The binder, a nanobody, covers a mixed surface on a phage tail protein from Enterobacteriaceae: short strands, parts of helices and a proline-rich loop. All structures and binding effects described here come from computation, and none was measured.

Target sequence: MNYVYSAKNNVFFPVILLDSYKAAGWDTSDVVPVEESVQVEFTTYKKGKICTPGADGMPAWGDVPIVTPPHGDGDAVSPESLAL

Starting nanobody: DVQLVESGGGLVQAGGSLRVSCAASGRTSRIKAMGWFRQAPGKEREFVAAIDLIVGQPYYADSVKGRFTISRDSAKNTVYLQMNSLKPEDTAVYYCAADRRRAPGGEFVEEYYDYWGQGTQVTVSS

Modelled complex:
């Protein structure tokens, strides 16, 4: 297992870097291990779909939302950075 | 308030390699993802690759997986697309794009990208 999935963040964290993300302040309390094939599937383009958390806390395919996610045009945002 | 400048395009023979780069300037602290899209003459623009700049997760179109590698240099606000085993069907204008929304799982979605570069031509001859 090279990856864990966080449904709260909708993110695949490399297992080897998980402690680094935790130290940087990410909420990693909900991570579950995933097979590499699952990570590859949900990071490969699928027309009209996005990766979204499923009801079981695993990645799933959803449709592109009708409502565009908010963005912070004009807002000051501190960068979130991780040493990689 | 963000400018994107692509470079590194050119002419290359099939089977060859090329690296294109995209440098971001301006108010770059708000950029959450950067990606590459391409458009061949007479075709719709299509997703190629993207990278989440927060966690470093790369994303690929199936047609380029295993041949193209997206990477970043966070110190320079630059992403790279290393293109190996190039084919004539890879011929296109390659556009860099940046997303300030950080819509997790939406890195494929062209409409989420707020900023676009001018494009760089990649031509693969047979």
């Amino acid at each position: 297992m090279n990856y864990v999935y966080s449904a709260k963040n909708n993110v695949f964290f490399p297992v080897i870097l998980l402690d680094s993300y935790k130290a940087a302040g990410w909420d990693t309390s909900d991570v579950v291990p995933v097979e590499e094939s699952v990570q590859v599937e949900f990071t490969t383009y699928k027309k009209g779909k996005i990766c979204t958390p499923g009801a079981d806390g695993m990645p799933a395919w959803g449709d592109v939302p009708i409502v565009t996610p908010p963005h912070g045009d004009g807002d000051a945002v501190s960068p979130e950075s991780l040493a990689l | 308030d963000v400018q994107l400048v692509e470079s590194g395009g050119g002419l290359v023979q099939a089977g060859g390699s090329l690296r294109v780069s995209c440098a971001a300037s301006g108010r770059t602290s708000r950029i959450k993802a950067m990606g590459w899209f391409r458009q061949a003459p007479g075709k719709e623009r299509e997703f190629v690759a993207a990278i989440d700049l927060i966690v470093g997760q790369p994303y690929y179109a199936d047609s380029v997986k295993g041949r193209f590698t997206i990477s970043r240099d966070s110190a320079k606000n630059t992403v790279y697309l290393q293109m190996n085993s190039l084919k004539p069907e890879d011929t296109a204008v390659y556009y860099c794009a940046a997303d300030r929304r950080r819509a997790p799982g939406g890195e494929f979605v062209e409409e989420y990208y707020d900023y676009w570069g001018q494009g760089t031509q990649v031509t693969v001859s047979s």

Numbering runs sequentially along each chain, not by an antibody scheme. At the start, the binder's CDR2 loop meets target V11, Y21, W26 and T43, while its framework Y60 forms backbone hydrogen bonds with target T43 and Y45. CDR3 reaches from target N10 and Y45 to the loop around P70. Every swap is made in the binder, on the best design so far, and judged against that design.

## Round 1: K32Y/Y59I/A103G

What does K32Y/Y59I/A103G do, with a swap in each CDR?

Prediction: The effect is strongly negative, and the starting design stays. Binder Y59 rests on target T43, K32 grazes V77 and S78, and A103 has no lasting partner. The variant cannot be placed reliably, so the cause is unclear.

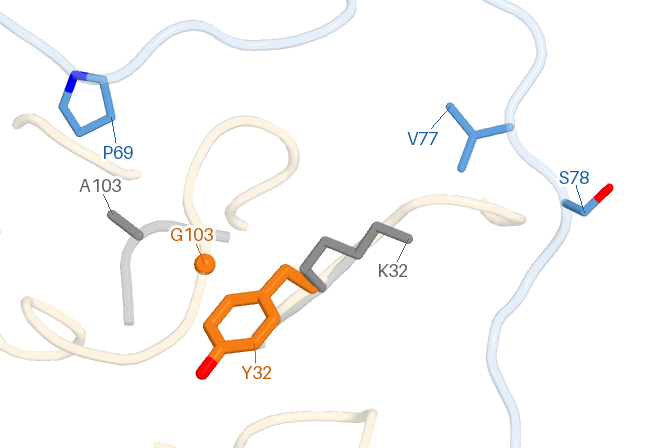
K32Y and A103G near target P69, V77 and S78, overlaid on the earlier pose, with old side chains gray, new ones orange and target residues blue. In every panel, a dashed line is a polar contact in that particular model; some don't hold up in repeat predictions, and the text doesn't count them.

## Round 2: R101V/Y112G

How does CDR3 respond to the smaller side chains of R101V/Y112G?

Prediction: Affinity decreases sharply. Binder R101 lies against target P70, and Y112 skims V64, P65 and T68. The variant has no dependable placement, perhaps because shorter residues cannot reach this loop.

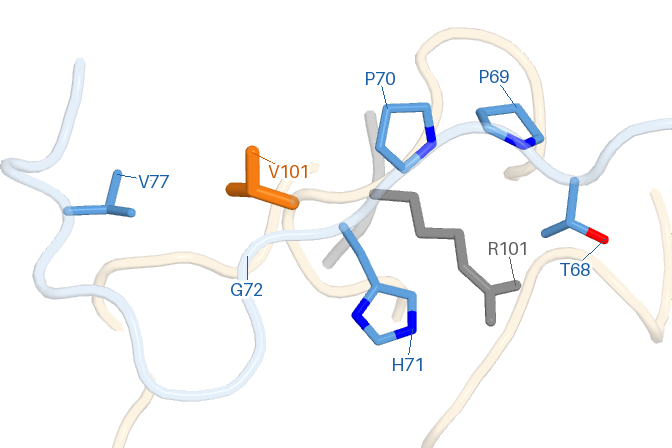
R101V overlaid on the earlier pose, near target P69, P70 and H71.

## Round 3: A103L/G106Y

What follows from adding bulk to CDR3 with A103L/G106Y?

Prediction: The modelled interaction gets stronger, and both swaps are kept. The binder shifts, and L103 reaches target G72 where alanine had no steady partner. G106 only brushed target I50, but Y106 lies against I50 and P65. Covering these nonpolar side chains plausibly helps.

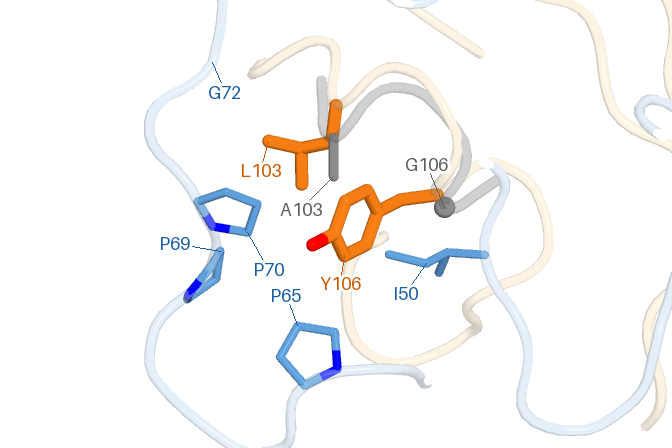
G106Y and A103L with target I50, P65 and G72.

## Round 4: P58K/Y59F/F108I

Where does P58K/Y59F/F108I leave the design?

Prediction: It is a better predicted binder, and all three swaps carry forward. Binder position 58 still grazes target T43, and F59 rests on it as tyrosine did. I108 keeps only Y45 from the target patch of T43, T44, Y45 and W61 that F108 covered. As the pose moves, binder Q57 gains a hydrogen bond to the target F12 backbone, while binder G105 loses one to C51. No single swap can be credited.

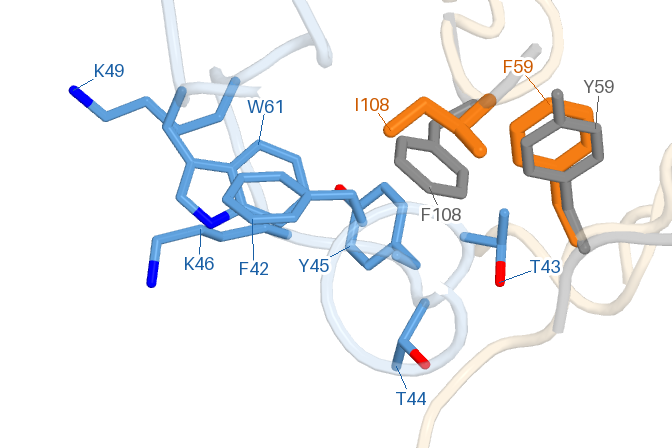
F108I and Y59F beside target T43, T44, Y45 and W61.

## Round 5: Q57L/V109M

What is the effect of Q57L/V109M?

Prediction: It is strongly negative, and the variant's position is uncertain. Leucine cannot make the side-chain hydrogen bond from binder Q57 to target F12. Methionine may also fit poorly where binder V109 meets target V64.

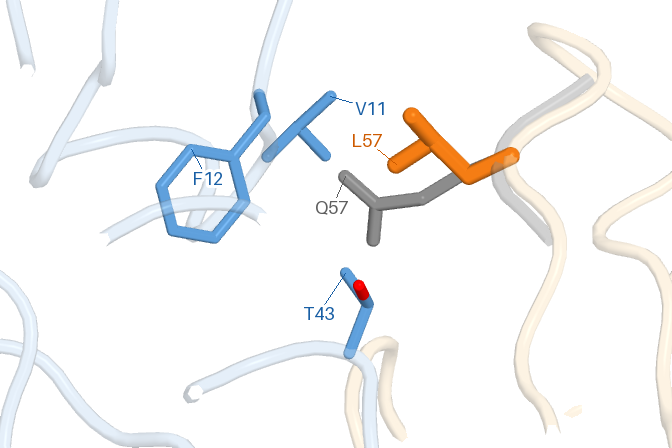
Q57L overlaid on the earlier pose, beside target V11, F12 and T43.

## Round 6: R101Y/L103Q

How does R101Y/L103Q fare along the proline-rich loop?

Prediction: Affinity is about unchanged, so neither swap is kept. Binder position 101 trades target H71 for P70, A76 and S78, while position 103 loses its faint touch on P70. Gains and losses may cancel.

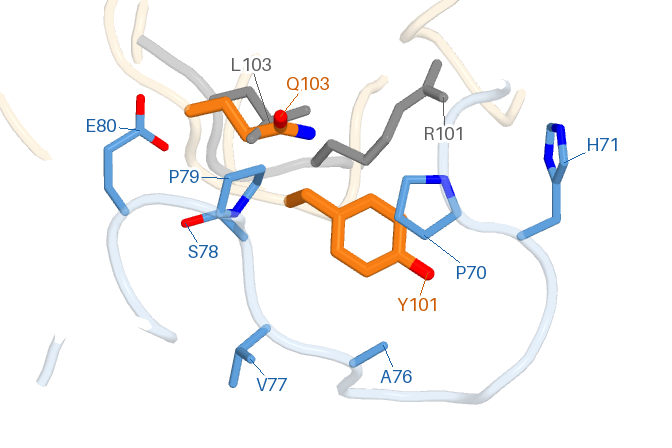
R101Y and L103Q near target P70, H71, A76 and S78.

## Round 7: G105K/Y112R

What happens when G105K/Y112R adds positive charge to CDR3?

Prediction: The modelled interaction gets much weaker. Binder K105 presses on target N10 and I50, which glycine only skimmed, but the pose shifts and neighbouring P104 loses its packing against N10. R112 keeps just P65 from tyrosine's light contacts with the target loop. Position 105 may have little room for a side chain.

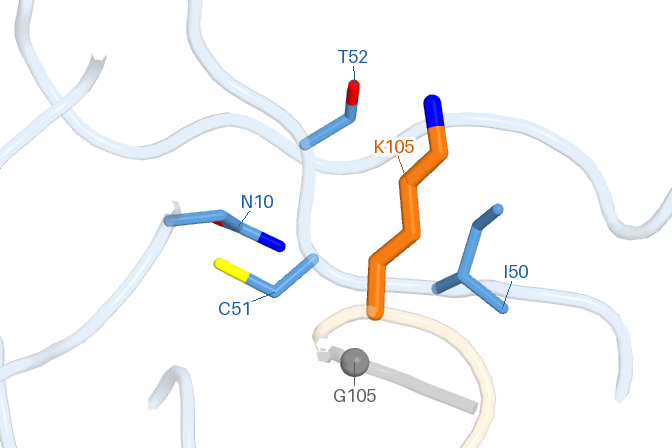
G105K beside target N10, I50 and C51.

## Round 8: G56P/F59L

What does G56P/F59L do in CDR2?

Prediction: The result is a far poorer predicted binder. Binder P56 meets target Y21, where glycine had no steady contact, and L59 touches T44 as well as T43. In the shifted pose, the backbone hydrogen bond to target Y21 passes from binder V55 to I54. The added contacts do not explain the loss, though proline may distort the loop.

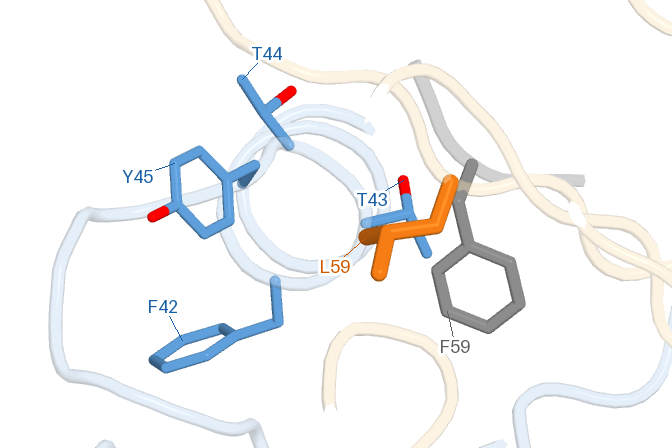
F59L beside target T43, T44 and Y45.

## Round 9: I108K/Y112L

How does the interface take I108K/Y112L?

Prediction: Affinity falls steeply, and no trustworthy pose emerges. Lysine brings a charge to where binder I108 lies against target Y45, which could be costly to bury. Leucine removes the ring that skims target V64, P65, V67 and T68.

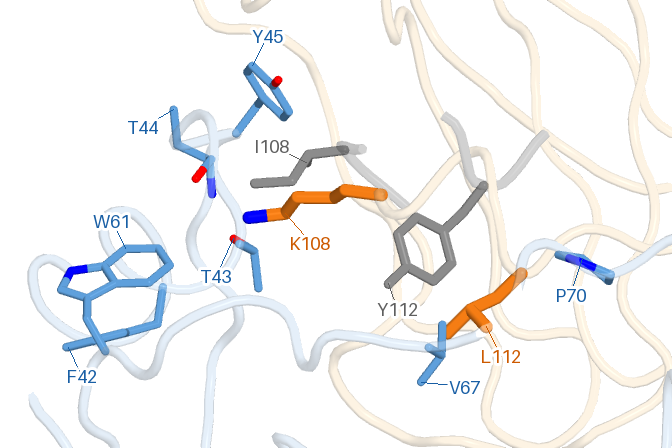
I108K and Y112L with target Y45, W61, V67 and P70.

## Round 10: R30N/G105L

What comes of R30N/G105L?

Prediction: The effect is large and negative, with no reliable placement. Binder R30 has no stable target contact, whereas G105 sits close to target N10, I50 and C51. Both lysine and leucine at 105 accompany large losses, hinting at crowding.

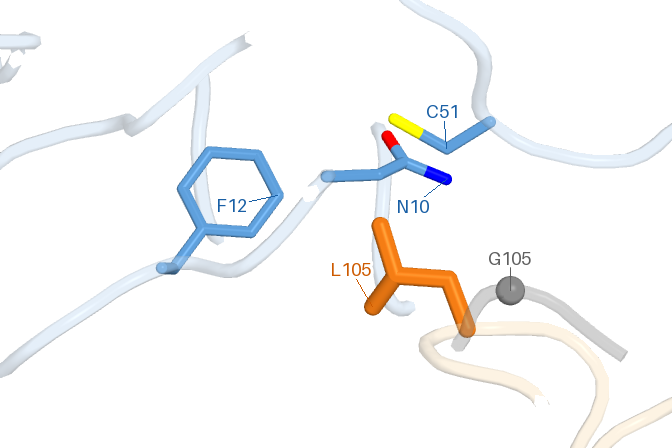
G105L beside target N10, F12 and C51.

## Round 11: Y106W/I108F

What do the larger side chains of Y106W/I108F bring?

Prediction: The modelled interaction gets weaker. Binder W106 adds target P69 and P70 to I50 and P65, and F108 again covers target T43, T44, Y45 and W61. The pose shifts, and the bond from binder G105 to target C51 returns. These gains leave the decline unexplained: more contact need not mean a better fit.

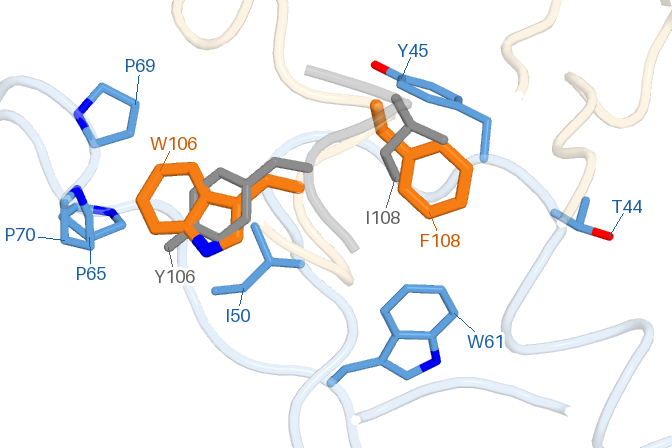
I108F and Y106W with target Y45, I50, W61, P65 and P70.

## Round 12: L103F/Y106G

What if L103F/Y106G moves the aromatic ring along CDR3?

Prediction: Affinity increases, and this becomes the best design so far. Binder L103 only grazed target P70, but in the shifted pose F103 takes over I50 and P65 from Y106. The restored G106 just brushes I50. This nonpolar patch seems to suit a ring, and position 103 may present it more favorably.

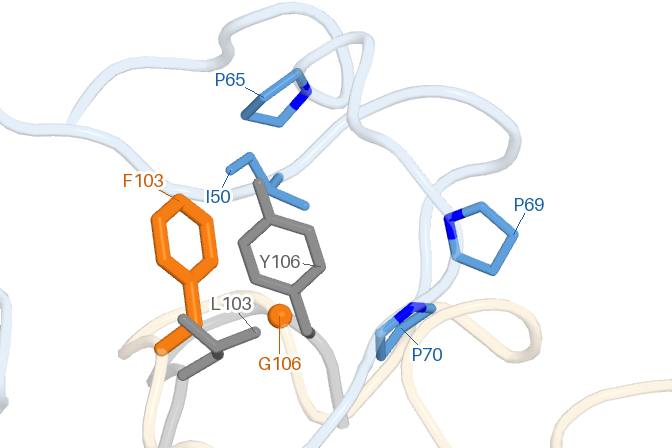
L103F and Y106G by target I50, P65, P69 and P70.

## Round 13: V109R/D114N

How do the charge changes of V109R/D114N play out?

Prediction: The variant is a much poorer predicted binder, with no settled pose. Binder V109 rests on target V64, and D114 lightly meets H71. Arginine, like methionine earlier, may be too long for position 109, although neither is tested alone.

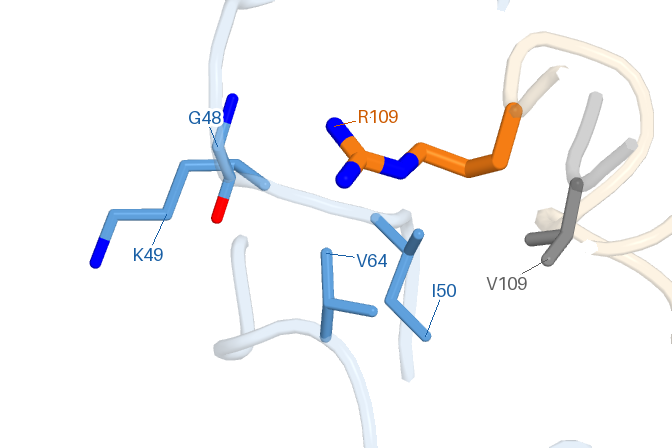
V109R near target K49, I50 and V64.

## Round 14: F59H/G105P/Y115N

What does F59H/G105P/Y115N change?

Prediction: The modelled interaction gets far weaker, and the binder cannot be located with confidence. Histidine puts a more polar ring where binder F59 meets target T43, and proline restricts the backbone at G105, beside target C51. Binder Y115 has no steady target contact to lose.

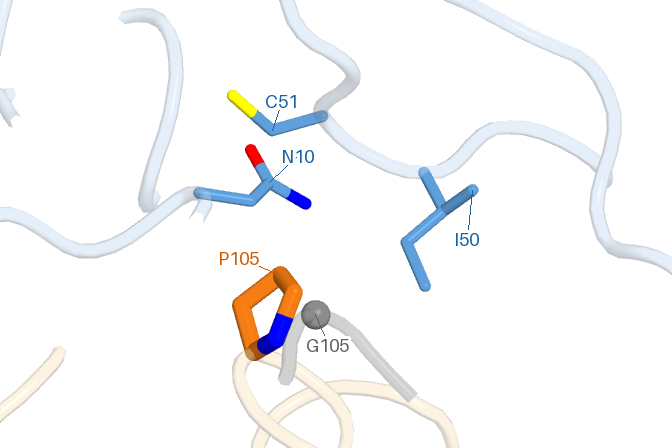
G105P beside target N10, I50 and C51.

## Round 15: V55M/R100L

What is the outcome of V55M/R100L?

Prediction: The effect is positive, and both swaps are kept. Like valine, binder M55 nestles among target V11, F13, Y21 and W26, with a backbone hydrogen bond to Y21. R100 only skimmed target H71, G72 and D75, whereas L100 lies against H71 and bonds backbone to backbone with G72. The pose shifts, and binder R101 gains T68, H71 and a hydrogen bond to the P69 backbone. A closer fit to this target loop may explain the gain, though methionine could contribute.

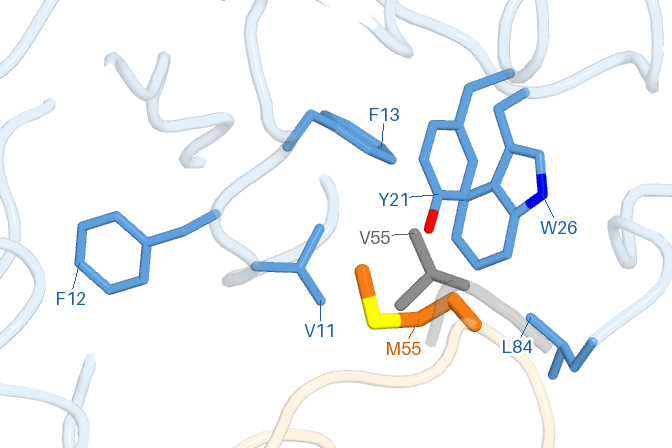
V55M among target V11, F13, Y21 and W26.

## Round 16: F59E/R102H

How does the design fare with F59E/R102H?

Prediction: Affinity decreases greatly, and the pose is unresolved. Glutamate replaces the binder ring on target T43 with a charge, while R102 had only a marginal contact with target W26. Losing that ring is a plausible cause.

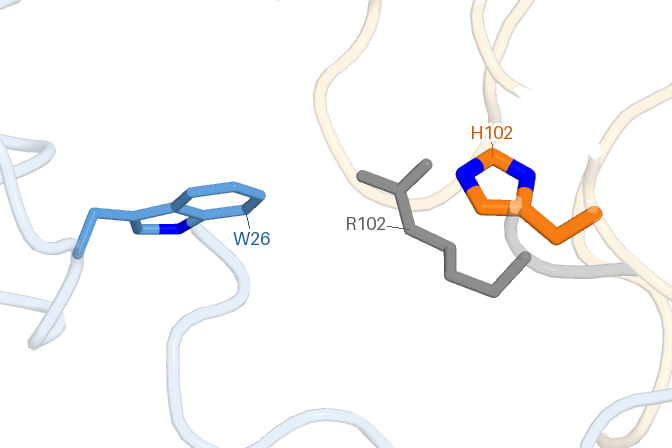
R102H overlaid on the earlier pose, near target W26.

## Round 17: I54D/G56Y

What does I54D/G56Y do at the tip of CDR2?

Prediction: It gives a poorer predicted binder. Binder I54 lies on target W26 and makes a backbone hydrogen bond to S81, while D54 merely grazes W26, probably a poor partner for a carboxylate. Y56, like glycine, finds no steady contact, and binder L100 loses its bond to target G72.

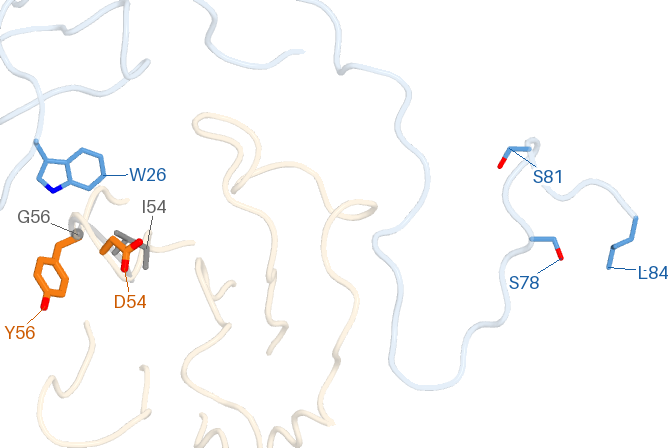
I54D and G56Y near target W26, S78, S81 and L84.

## Round 18: G56N/K58V

What results from G56N/K58V?

Prediction: The modelled interaction gets weaker. Binder N56 gains a hydrogen bond to target E80, and V58 grazes T43 as lysine did. However, binder Q57 exchanges target V11 for F12, and K65 loses its bond to the target V40 backbone. Every replacement of G56 accompanies a loss, suggesting the loop needs glycine's flexibility.

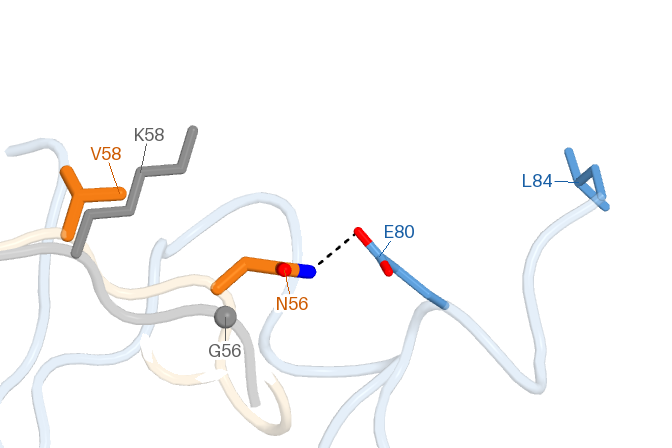
G56N and K58V with target E80 and L84.

## What this target wants

The overall best design comes from round 15 and carries V55M/P58K/Y59F/R100L/A103F/F108I. It is a far better predicted binder than the start, with a confidently modelled interface.

Final sequence: DVQLVESGGGLVQAGGSLRVSCAASGRTSRIKAMGWFRQAPGKEREFVAAIDLIMGQKFYADSVKGRFTISRDSAKNTVYLQMNSLKPEDTAVYYCAADLRRFPGGEIVEEYYDYWGQGTQVTVSS

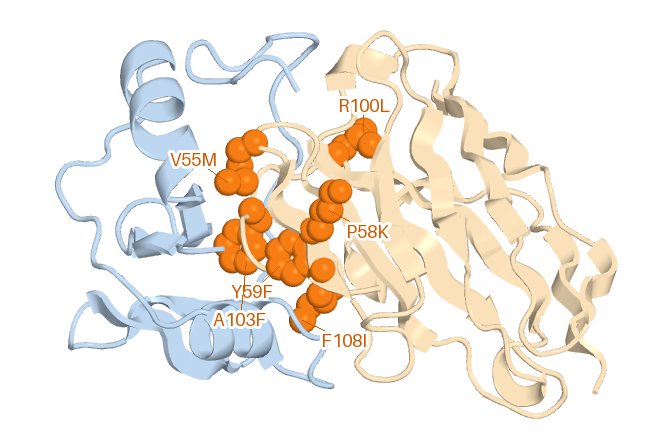
The final complex, with the target pale blue, the binder pale orange and side chains that differ from the start as orange spheres.

Because swaps come in groups, preferences at single positions are inferences. The predictions favor nonpolar binder side chains on the target's nonpolar patches: I54 on W26, M55 among V11, F13, Y21 and W26, F103 on I50, P65 and P69, I108 on Y45, and V109 on V64. They also favor F59 on target T43, and L100, R101 and Y112 along the target's proline-rich loop.

Hydrogen bonds to the target backbone complete the modelled interface, from binder Q57 to F12, Y60 to T43 and Y45, K65 to V40, L100 to G72 and R101 to P69.

The predictions argue against replacing binder G56 or G105, putting charge at 54, 59, 108 or 109, lengthening V109, or removing the rings at 59 and 112. They favor well-placed side chains over simply adding contact.